# Designing a minibinder for a like-Sm ribonucleoprotein core

Our target is a like-Sm ribonucleoprotein core from the archaeal family Thermoproteaceae.

Target sequence: MAFGEGARRFNAEVMGMLGRKVLVNLIGGSFYRGQLVGIDQGLNIVLVDVTNDRNERFPKVLIKSEAIRDIALVEEYIDLRELAKILEKYFPGMVKYIEETNTIIVSENVTVTEEGVKGTGLVARRVKEIYDEYVQSRKR

Starting binder, 63 residues: MSRNLTPEGRRELRFLRKFADDLDELLRSPDVGSPEVQREIARHIGRIANLAELIAEDIRANQ

A model of the two together, with the target as the first chain:
């Protein structure tokens, strides 16, 4: 295998955090929560839409690598009941929410779960767009 | 351009345009005579009409 497989994997995992919501714990115990939009070679980072541990808000924060204890991805909560109501507006009469499996069925063949949208065709494409906009609106 | 609409109304207008594009694609399909495509055409027309009504409600409520 080519040299640096461990380093290549590390870089891929770090780059995979870009654009996603993170919790940044600082040395000293305080933290920032926000969207990770920049990482340099020294692992200094830039967050946007930031809230700190005192609930103060900042449009953008640069955090020096020396202050960082760890960076954790924050799982986005997707409220599928709310999403089903949104989808009903666009696909009236074609949306079913199945509480037992936490699953939305659109037009009999498009499936929406917390993991994403499954299905093909024009309906699936538009459901995917609505899903993506919903998820984006929750990153704030 | 759409300052008389709420953000939700603007989203509804955006998707009305997307459904209209999808309808146009269906109408140009070589399979347009099939019952399956005809059913999907009817569904898209219904979706467009529903969104148009929601947009009209948004305008009335935003007076």
């Amino acid at each position: 295998m080519a040299f640096g497989e461990g380093a290549r994997r590390f870089n891929a995992e770090v780059m995979g955090m870009l654009g996603r919501k993170v919790l940044v714990n600082l040395i000293g115990g305080s933290f920032y929560r926000g969207q990770l939009v920049g990482i340099d070679q020294g692992l200094n980072i830039v967050l946007v839409d930031v809230t700190n541990d005192r609930n103060e808000r900042f449009p953008k924060v640069l955090i020096k690598s020396e202050a960082i204890r760890d960076i954790a991805l924050v799982e986005e909560y997707i409220d599928l009941r709310e999403l089903a109501k949104i989808l009903e507006k666009y696909f009236p009469g074609m949306v079913k929410y199945i509480e037992e499996t936490n699953t939305i069925i659109v037009s009999e063949n498009v499936t929406v779960t917390e993991e994403g949208v499954k299905g093909t065709g024009l309906v699936a494409r538009r459901v995917k767009e609505i899903y993506d906009e919903y998820v984006q609106s929750r990153k704030r | 351009m759409s300052r008389n609409l709420t953000p939700e109304g603007r989203r509804e207008l955006r998707f009305l345009r997307k459904f209209a594009d999808d309808l146009d694609e269906l109408l140009r399909s070589p399979d347009v005579g099939s019952p399956e495509v005809q059913r999907e055409i009817a569904r898209h027309i219904g979706r467009i009409a529903n969104l148009a009504e929601l947009i009209a409600e948004d305008i009335r409520a935003n007076q």

The target's site combines a largely hydrophobic patch (Tyr90, Phe91, Pro92, Met94, Leu122, Val123, Ile130) with charged Lys89, Arg126, Glu129 and Glu133. Every residue we number above 63 is the target's; the rest are the binder's.

All structures and outcomes here come from computation, not from an assay. Each mutant is made from, and compared with, the best design so far, called the parent.

## Glu12→Leu, Phe15→Tyr, Phe19→Tyr, Arg47→Trp

Problem: Is this mutant worse at binding than the parent?

Solution: Yes, it is predicted to be far worse. In the parent, Glu12 forms a salt bridge with target Lys89, both phenylalanines of the first helix meet Tyr90, and Arg47 lies against Phe91. The mutant cannot be placed reliably, so we cannot single out a cause.

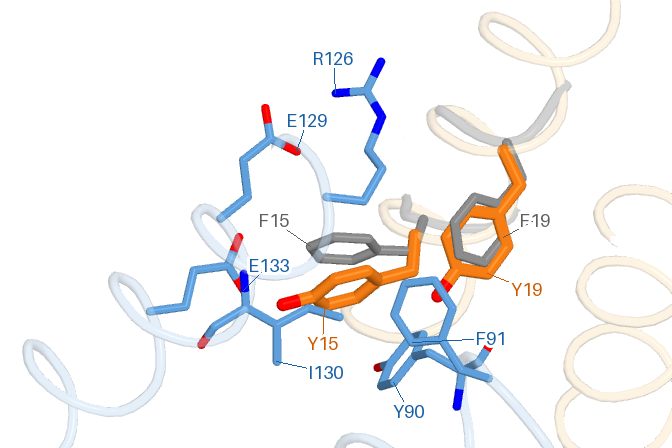
Phe15→Tyr and Phe19→Tyr overlaid on the parent's pose near target Tyr90, with old side chains gray, new ones orange and target residues blue. The close-ups each come from a single predicted structure, whose polar contacts are dashed; a bond that most other predictions lack is treated as absent in the text.

## Phe15→Val, Phe19→Val, Arg47→Glu, Leu54→Val

Problem: Might these mutations make a weaker binder?

Solution: Yes, a far weaker one by prediction, with no dependable binding arrangement. Valine is probably too short to replace the rings against target Tyr90, or Leu54 against Lys89, and its branching suits helices poorly.

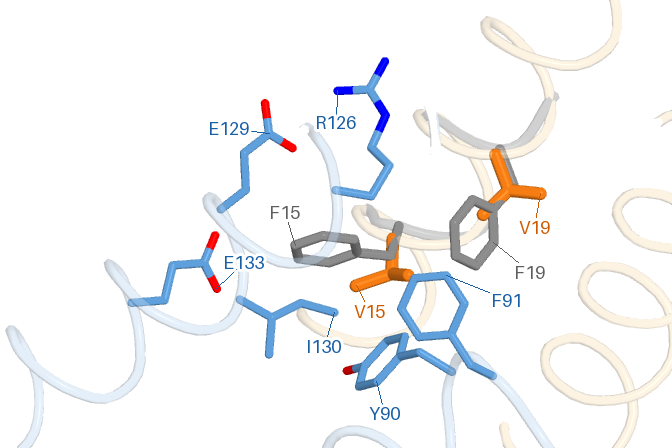
Phe15→Val and Phe19→Val overlaid on the parent's pose near target Tyr90 and Phe91.

## Arg43→Met, Arg47→Phe

Problem: Where does this mutant land relative to the parent?

Solution: Far above it in predicted binding. On the second helix, Arg43 only grazes target Met94 and Ser107, whereas Met43 settles against Met94. Phe47 keeps the arginine's contact with Phe91 and adds Pro92, Met94 and Val123. Nonpolar side chains plausibly suit this greasy surface better than charges, which are costly to shield from water. Both mutations carry forward.

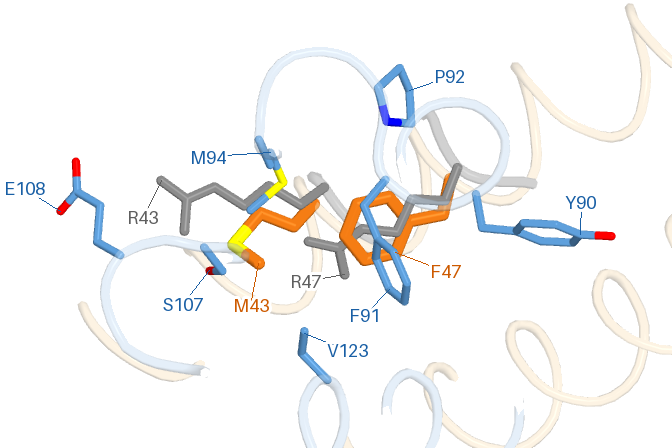
Arg47→Phe and Arg43→Met with target Phe91, Pro92, Met94 and Val123.

## Glu8→Ala, Arg14→Ser, Phe47→Asp, Asn50→Phe

Problem: Should we expect these mutations to leave binding intact, or change it?

Solution: Expect a large change for the worse. No trustworthy complex emerges. The mutations remove the side chains that pair with target Lys89 and Glu133 from positions 8 and 14, forfeit Asn50's hydrogen bond to the Lys89 backbone, and put a charge where Phe47 covers hydrophobic surface. Any could contribute.

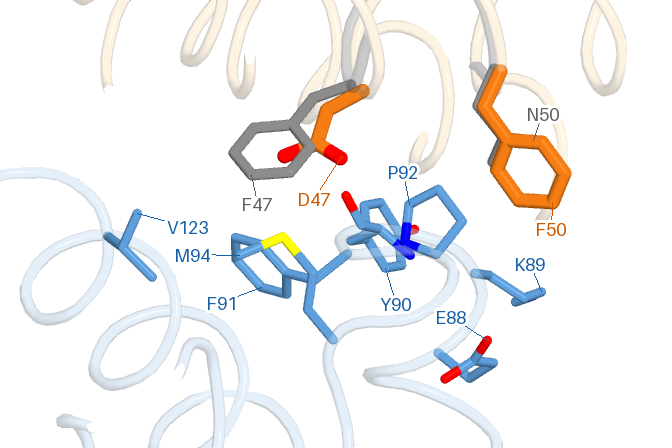
Phe47→Asp and Asn50→Phe overlaid on the parent's pose near target Lys89, Phe91 and Pro92.

## Arg11→Ser, Phe15→Tyr, Glu25→Phe, Asn50→His

Problem: How do these mutations affect the thermodynamic favourability of binding?

Solution: It is predicted to go up. Tyr15 retains the ring's packing on target Tyr90, Glu129, Ile130 and Glu133, and adds hydrogen bonds to Glu133 and the Ile130 backbone. Ser11 keeps a hydrogen bond to Tyr90 but gives up the arginine's salt bridge to Glu133.

Phe25 trades a salt bridge with Arg125 for packing on Leu122. His50 rests against Lys89 and Pro92 without the asparagine's backbone hydrogen bond. We cannot divide the credit, and all four carry forward.

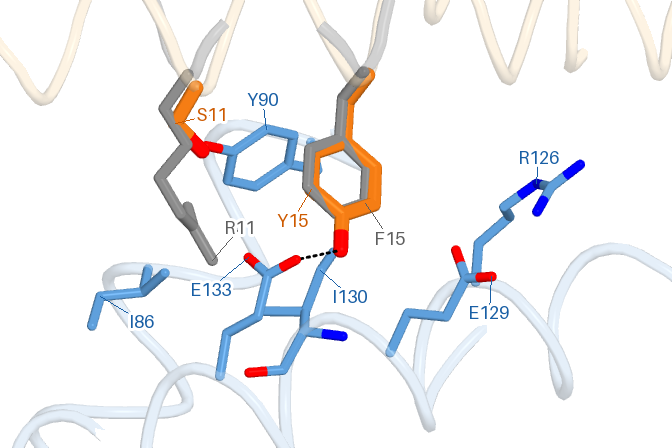
Phe15→Tyr and Arg11→Ser with target Tyr90, Ile130 and Glu133.

## Glu12→Gly, Tyr15→Gly

Problem: Does the double glycine mutant bind worse than the parent?

Solution: Yes, far worse as modelled, and its position is uncertain. Glycine can replace neither Glu12's salt bridge to target Lys89 nor Tyr15's packing and hydrogen bonds. It may also loosen the helix.

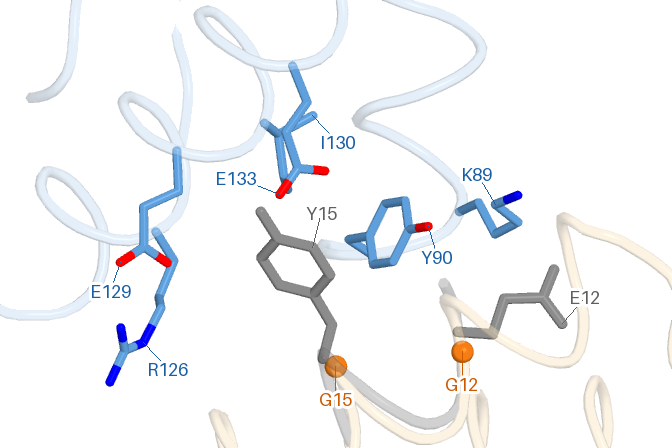
Tyr15→Gly and Glu12→Gly overlaid on the parent's pose near target Lys89, Tyr90 and Glu133.

## Glu8→Tyr, Tyr15→Leu

Problem: Can you tell whether this pair weakens the binder?

Solution: It does, greatly, in the prediction. Tyr8 touches target Ile86 instead of pairing with Lys89. Leu15 reaches Tyr90, Arg126 and Ile130 but lacks tyrosine's hydrogen bonds. Ser11 and Phe19 also lose their contacts with Tyr90, suggesting a disturbed fit around that ring.

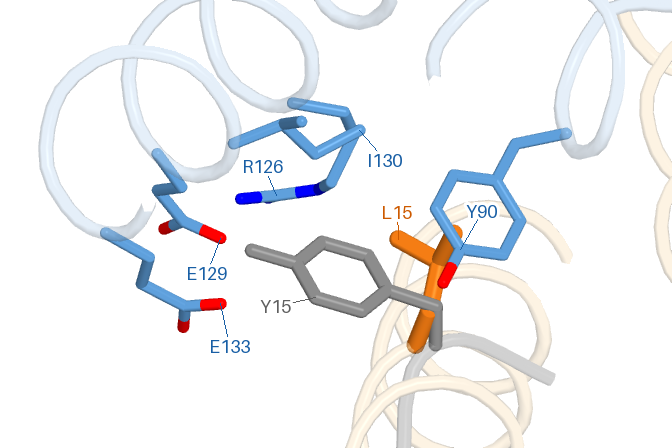
Tyr15→Leu with target Tyr90, Arg126 and Ile130.

## Ser11→Met, Lys18→Glu, Asp22→Phe, Leu51→Met

Problem: Where does this mutant stand against the parent?

Solution: Far below it in predicted binding, with no convincing placement. In the parent, Ser11 and Leu51 contact target Tyr90, Lys18 pairs with Glu129, and Asp22 with Arg126. Removing both charge pairs, while setting Glu18 near another acid, is a plausible cause.

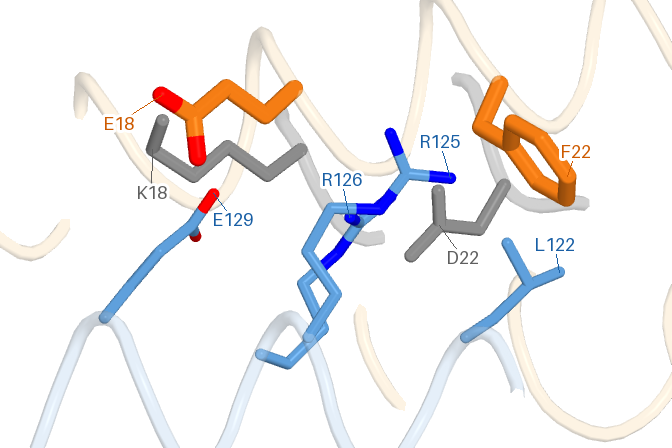
Lys18→Glu and Asp22→Phe with target Leu122, Arg126 and Glu129.

## Ala42→Gly, Met43→Asn, His44→Tyr, Leu54→Glu

Problem: Should these second-helix mutations preserve binding, or alter it?

Solution: They leave predicted binding about the same. Position 42 has no lasting target contact either way, and Asn43 still meets Met94. Tyr44 packs against Leu122 and Val123, which histidine only brushes, while Glu54 largely loses leucine's contact with Lys89. Gains and losses may cancel. The parent stays.

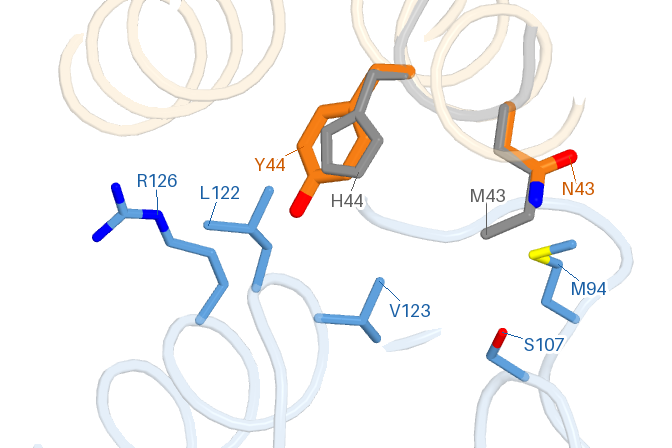
His44→Tyr and Met43→Asn with target Met94, Leu122 and Val123.

## Arg14→Asn, Asp22→Glu

Problem: What does this pair do to the favourability of binding?

Solution: Computed favourability falls sharply. Asn14 loses the salt bridge to target Glu133. The longer Glu22 still pairs with Arg126, but Phe25 leaves Leu122 and Tyr15 loses its bond to the Ile130 backbone. Either mutation might be shifting the helix.

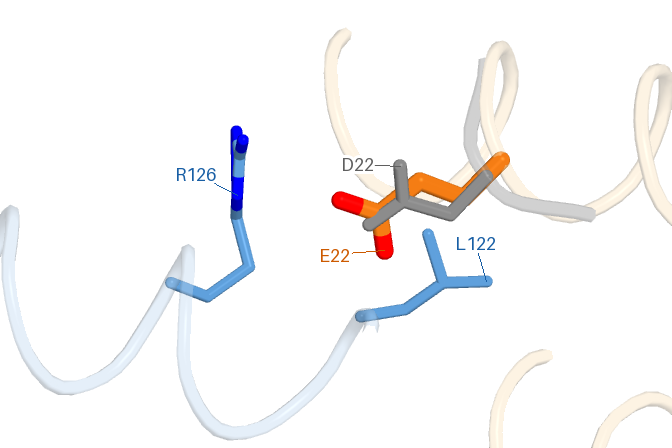
Asp22→Glu with target Leu122 and Arg126.

## Glu12→Asp, Lys18→Gln, Leu26→Phe, Met43→Leu

Problem: Would these mutations help or hurt the interaction?

Solution: They are predicted to hurt badly. Asp12 keeps the bridge to target Lys89 and gains a hydrogen bond to Tyr90, while Ser11 switches from Tyr90 to Glu133. Positions 26 and 43 keep their partners. Gln18 loses the Glu129 bridge and Phe47 leaves Pro92, which may matter, though the contacts hardly explain so large a drop.

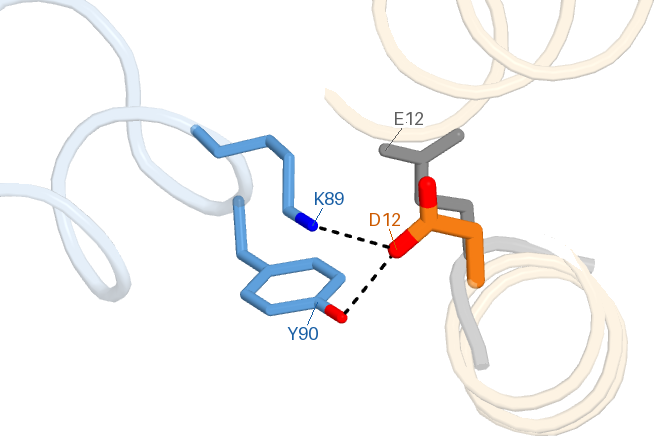
Glu12→Asp with target Lys89 and Tyr90.

## Glu8→Gln, Leu51→Val

Problem: Is this mutant a poorer binder than the parent?

Solution: Yes, it is predicted to be poorer. Neutral Gln8 only skims target Lys89, where glutamate makes a salt bridge. Val51 still meets Tyr90, but Ser11 loses its hydrogen bond there and Phe47 leaves Pro92. The lost charge, the shorter side chain or both could be responsible.

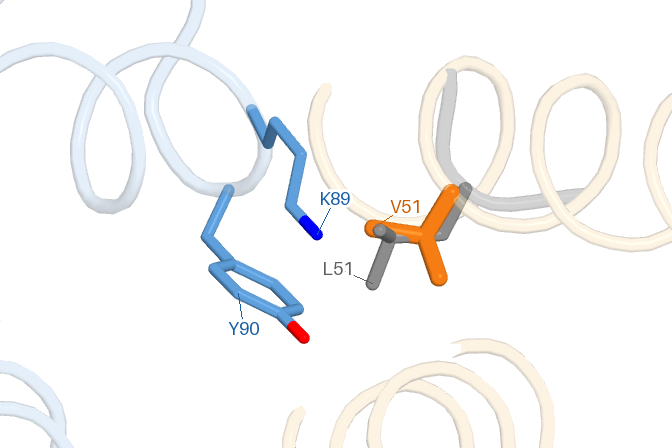
Leu51→Val with target Lys89 and Tyr90.

## Glu8→Arg, Ser11→Arg, Tyr15→Val, Lys18→Tyr

Problem: Would you say these mutations make a weaker binder?

Solution: Yes, far weaker by computation. Without a credible complex, we reason from the parent: Arg8 would face target Lys89 with a like charge, Val15 lacks the ring and hydroxyl, and Tyr18 cannot form a salt bridge with Glu129.

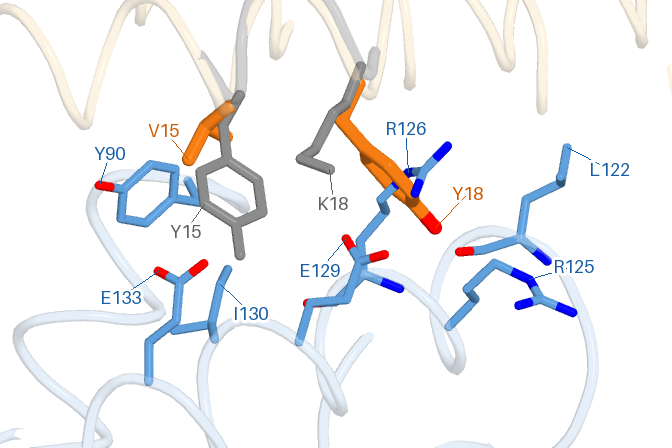
Tyr15→Val and Lys18→Tyr overlaid on the parent's pose near target Tyr90, Arg126 and Glu129.

## Arg14→Phe, Asp22→Thr, Met43→Phe, Leu51→Asn

Problem: Where does this combination land beside the parent?

Solution: Far below it in modelled binding, with its docking unresolved. Positions 14 and 22 lose the charges that pair with target Glu133 and Arg126, and polar Asn51 replaces a leucine against Tyr90. These likely costs obscure whether Phe43 suits Met94.

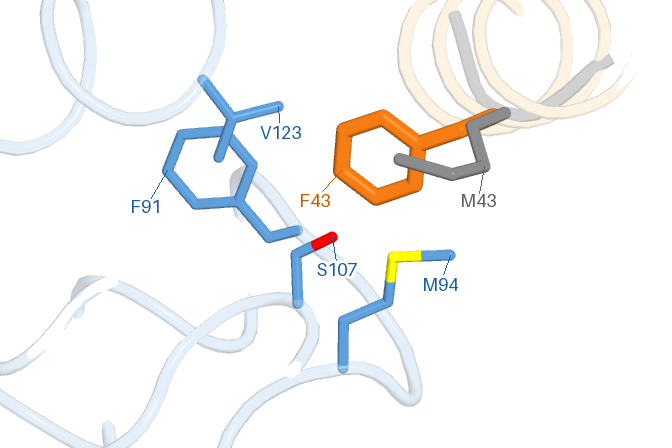
Met43→Phe overlaid on the parent's pose near target Phe91 and Met94.

## Arg14→Gln, Lys18→Glu

Problem: Should we expect binding to hold steady with this pair, or change?

Solution: Expect it to become much worse. No reliable arrangement is found. The parent's Arg14 and Lys18, one helical turn apart, match target Glu133 and Glu129. Neutralizing one and reversing the other probably turns attraction into repulsion, even though Lys18 also lies near positive Arg126.

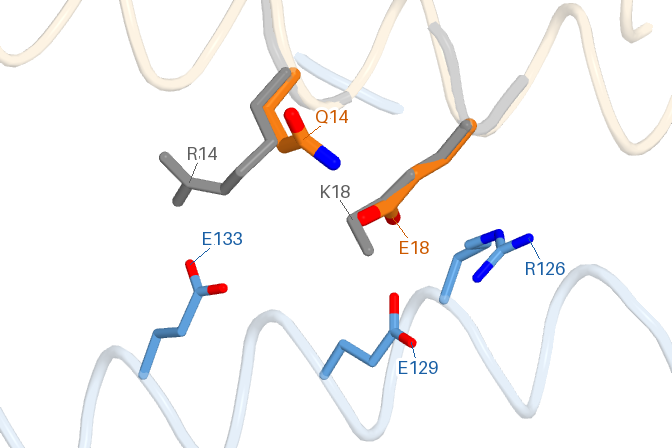
Lys18→Glu and Arg14→Gln overlaid on the parent's pose near target Arg126, Glu129 and Glu133.

## Glu8→Gly, Phe19→Leu

Problem: How does the favourability of binding respond to these mutations?

Solution: It drops steeply in the prediction, and the binder's placement is doubtful. Gly8 cannot pair with target Lys89, and leucine may not fill the space that Phe19 occupies among Tyr90, Phe91 and Arg126.

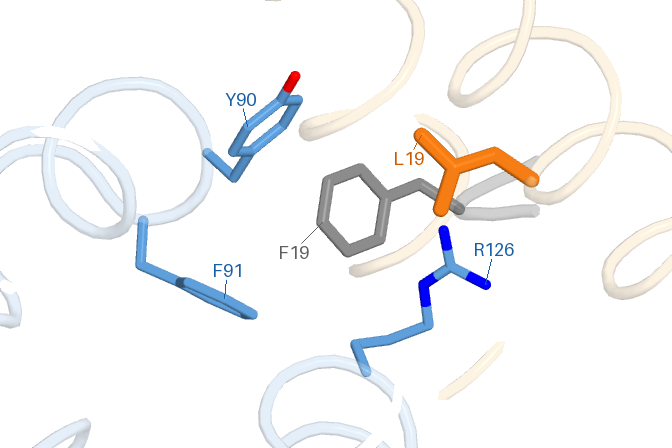
Phe19→Leu with target Tyr90, Phe91 and Arg126.

## What this target wants from a binder

The best design carries Arg11→Ser, Phe15→Tyr, Glu25→Phe, Arg43→Met, Arg47→Phe and Asn50→His. Its predicted binding is far better than the starting binder's, and its interface is modelled with confidence.

Final sequence: MSRNLTPEGRSELRYLRKFADDLDFLLRSPDVGSPEVQREIAMHIGFIAHLAELIAEDIRANQ

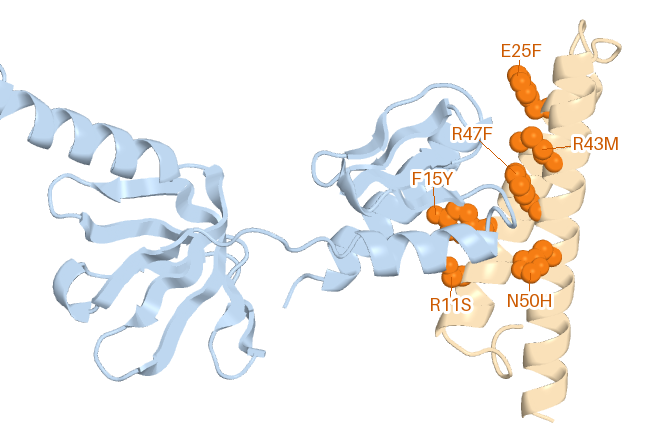
The whole complex, target pale blue and binder pale orange, with mutated side chains as orange spheres.

The predictions favor an aromatic centre on the binder: Tyr15 against target Tyr90 and Ile130, Phe19 against Tyr90 and Phe91, and Phe47 against Phe91, Pro92 and Met94. Around it, Phe25 and Leu26 cover Leu122, Met43 meets Met94, His50 meets Pro92, and Ser11 and Leu51 engage Tyr90.

They also favor matched charges along the first helix: Glu8 and Glu12 for target Lys89, Arg14 for Glu133, Lys18 for Glu129, and Asp22 for Arg126. Binder positions 42, 43, 44 and 54 appear to allow some variation.

They disfavor mutants that replace the central rings with smaller side chains, place an acid at binder position 47, or remove or reverse those matched charges. Because every mutant combines mutations, each preference at a single position remains an inference.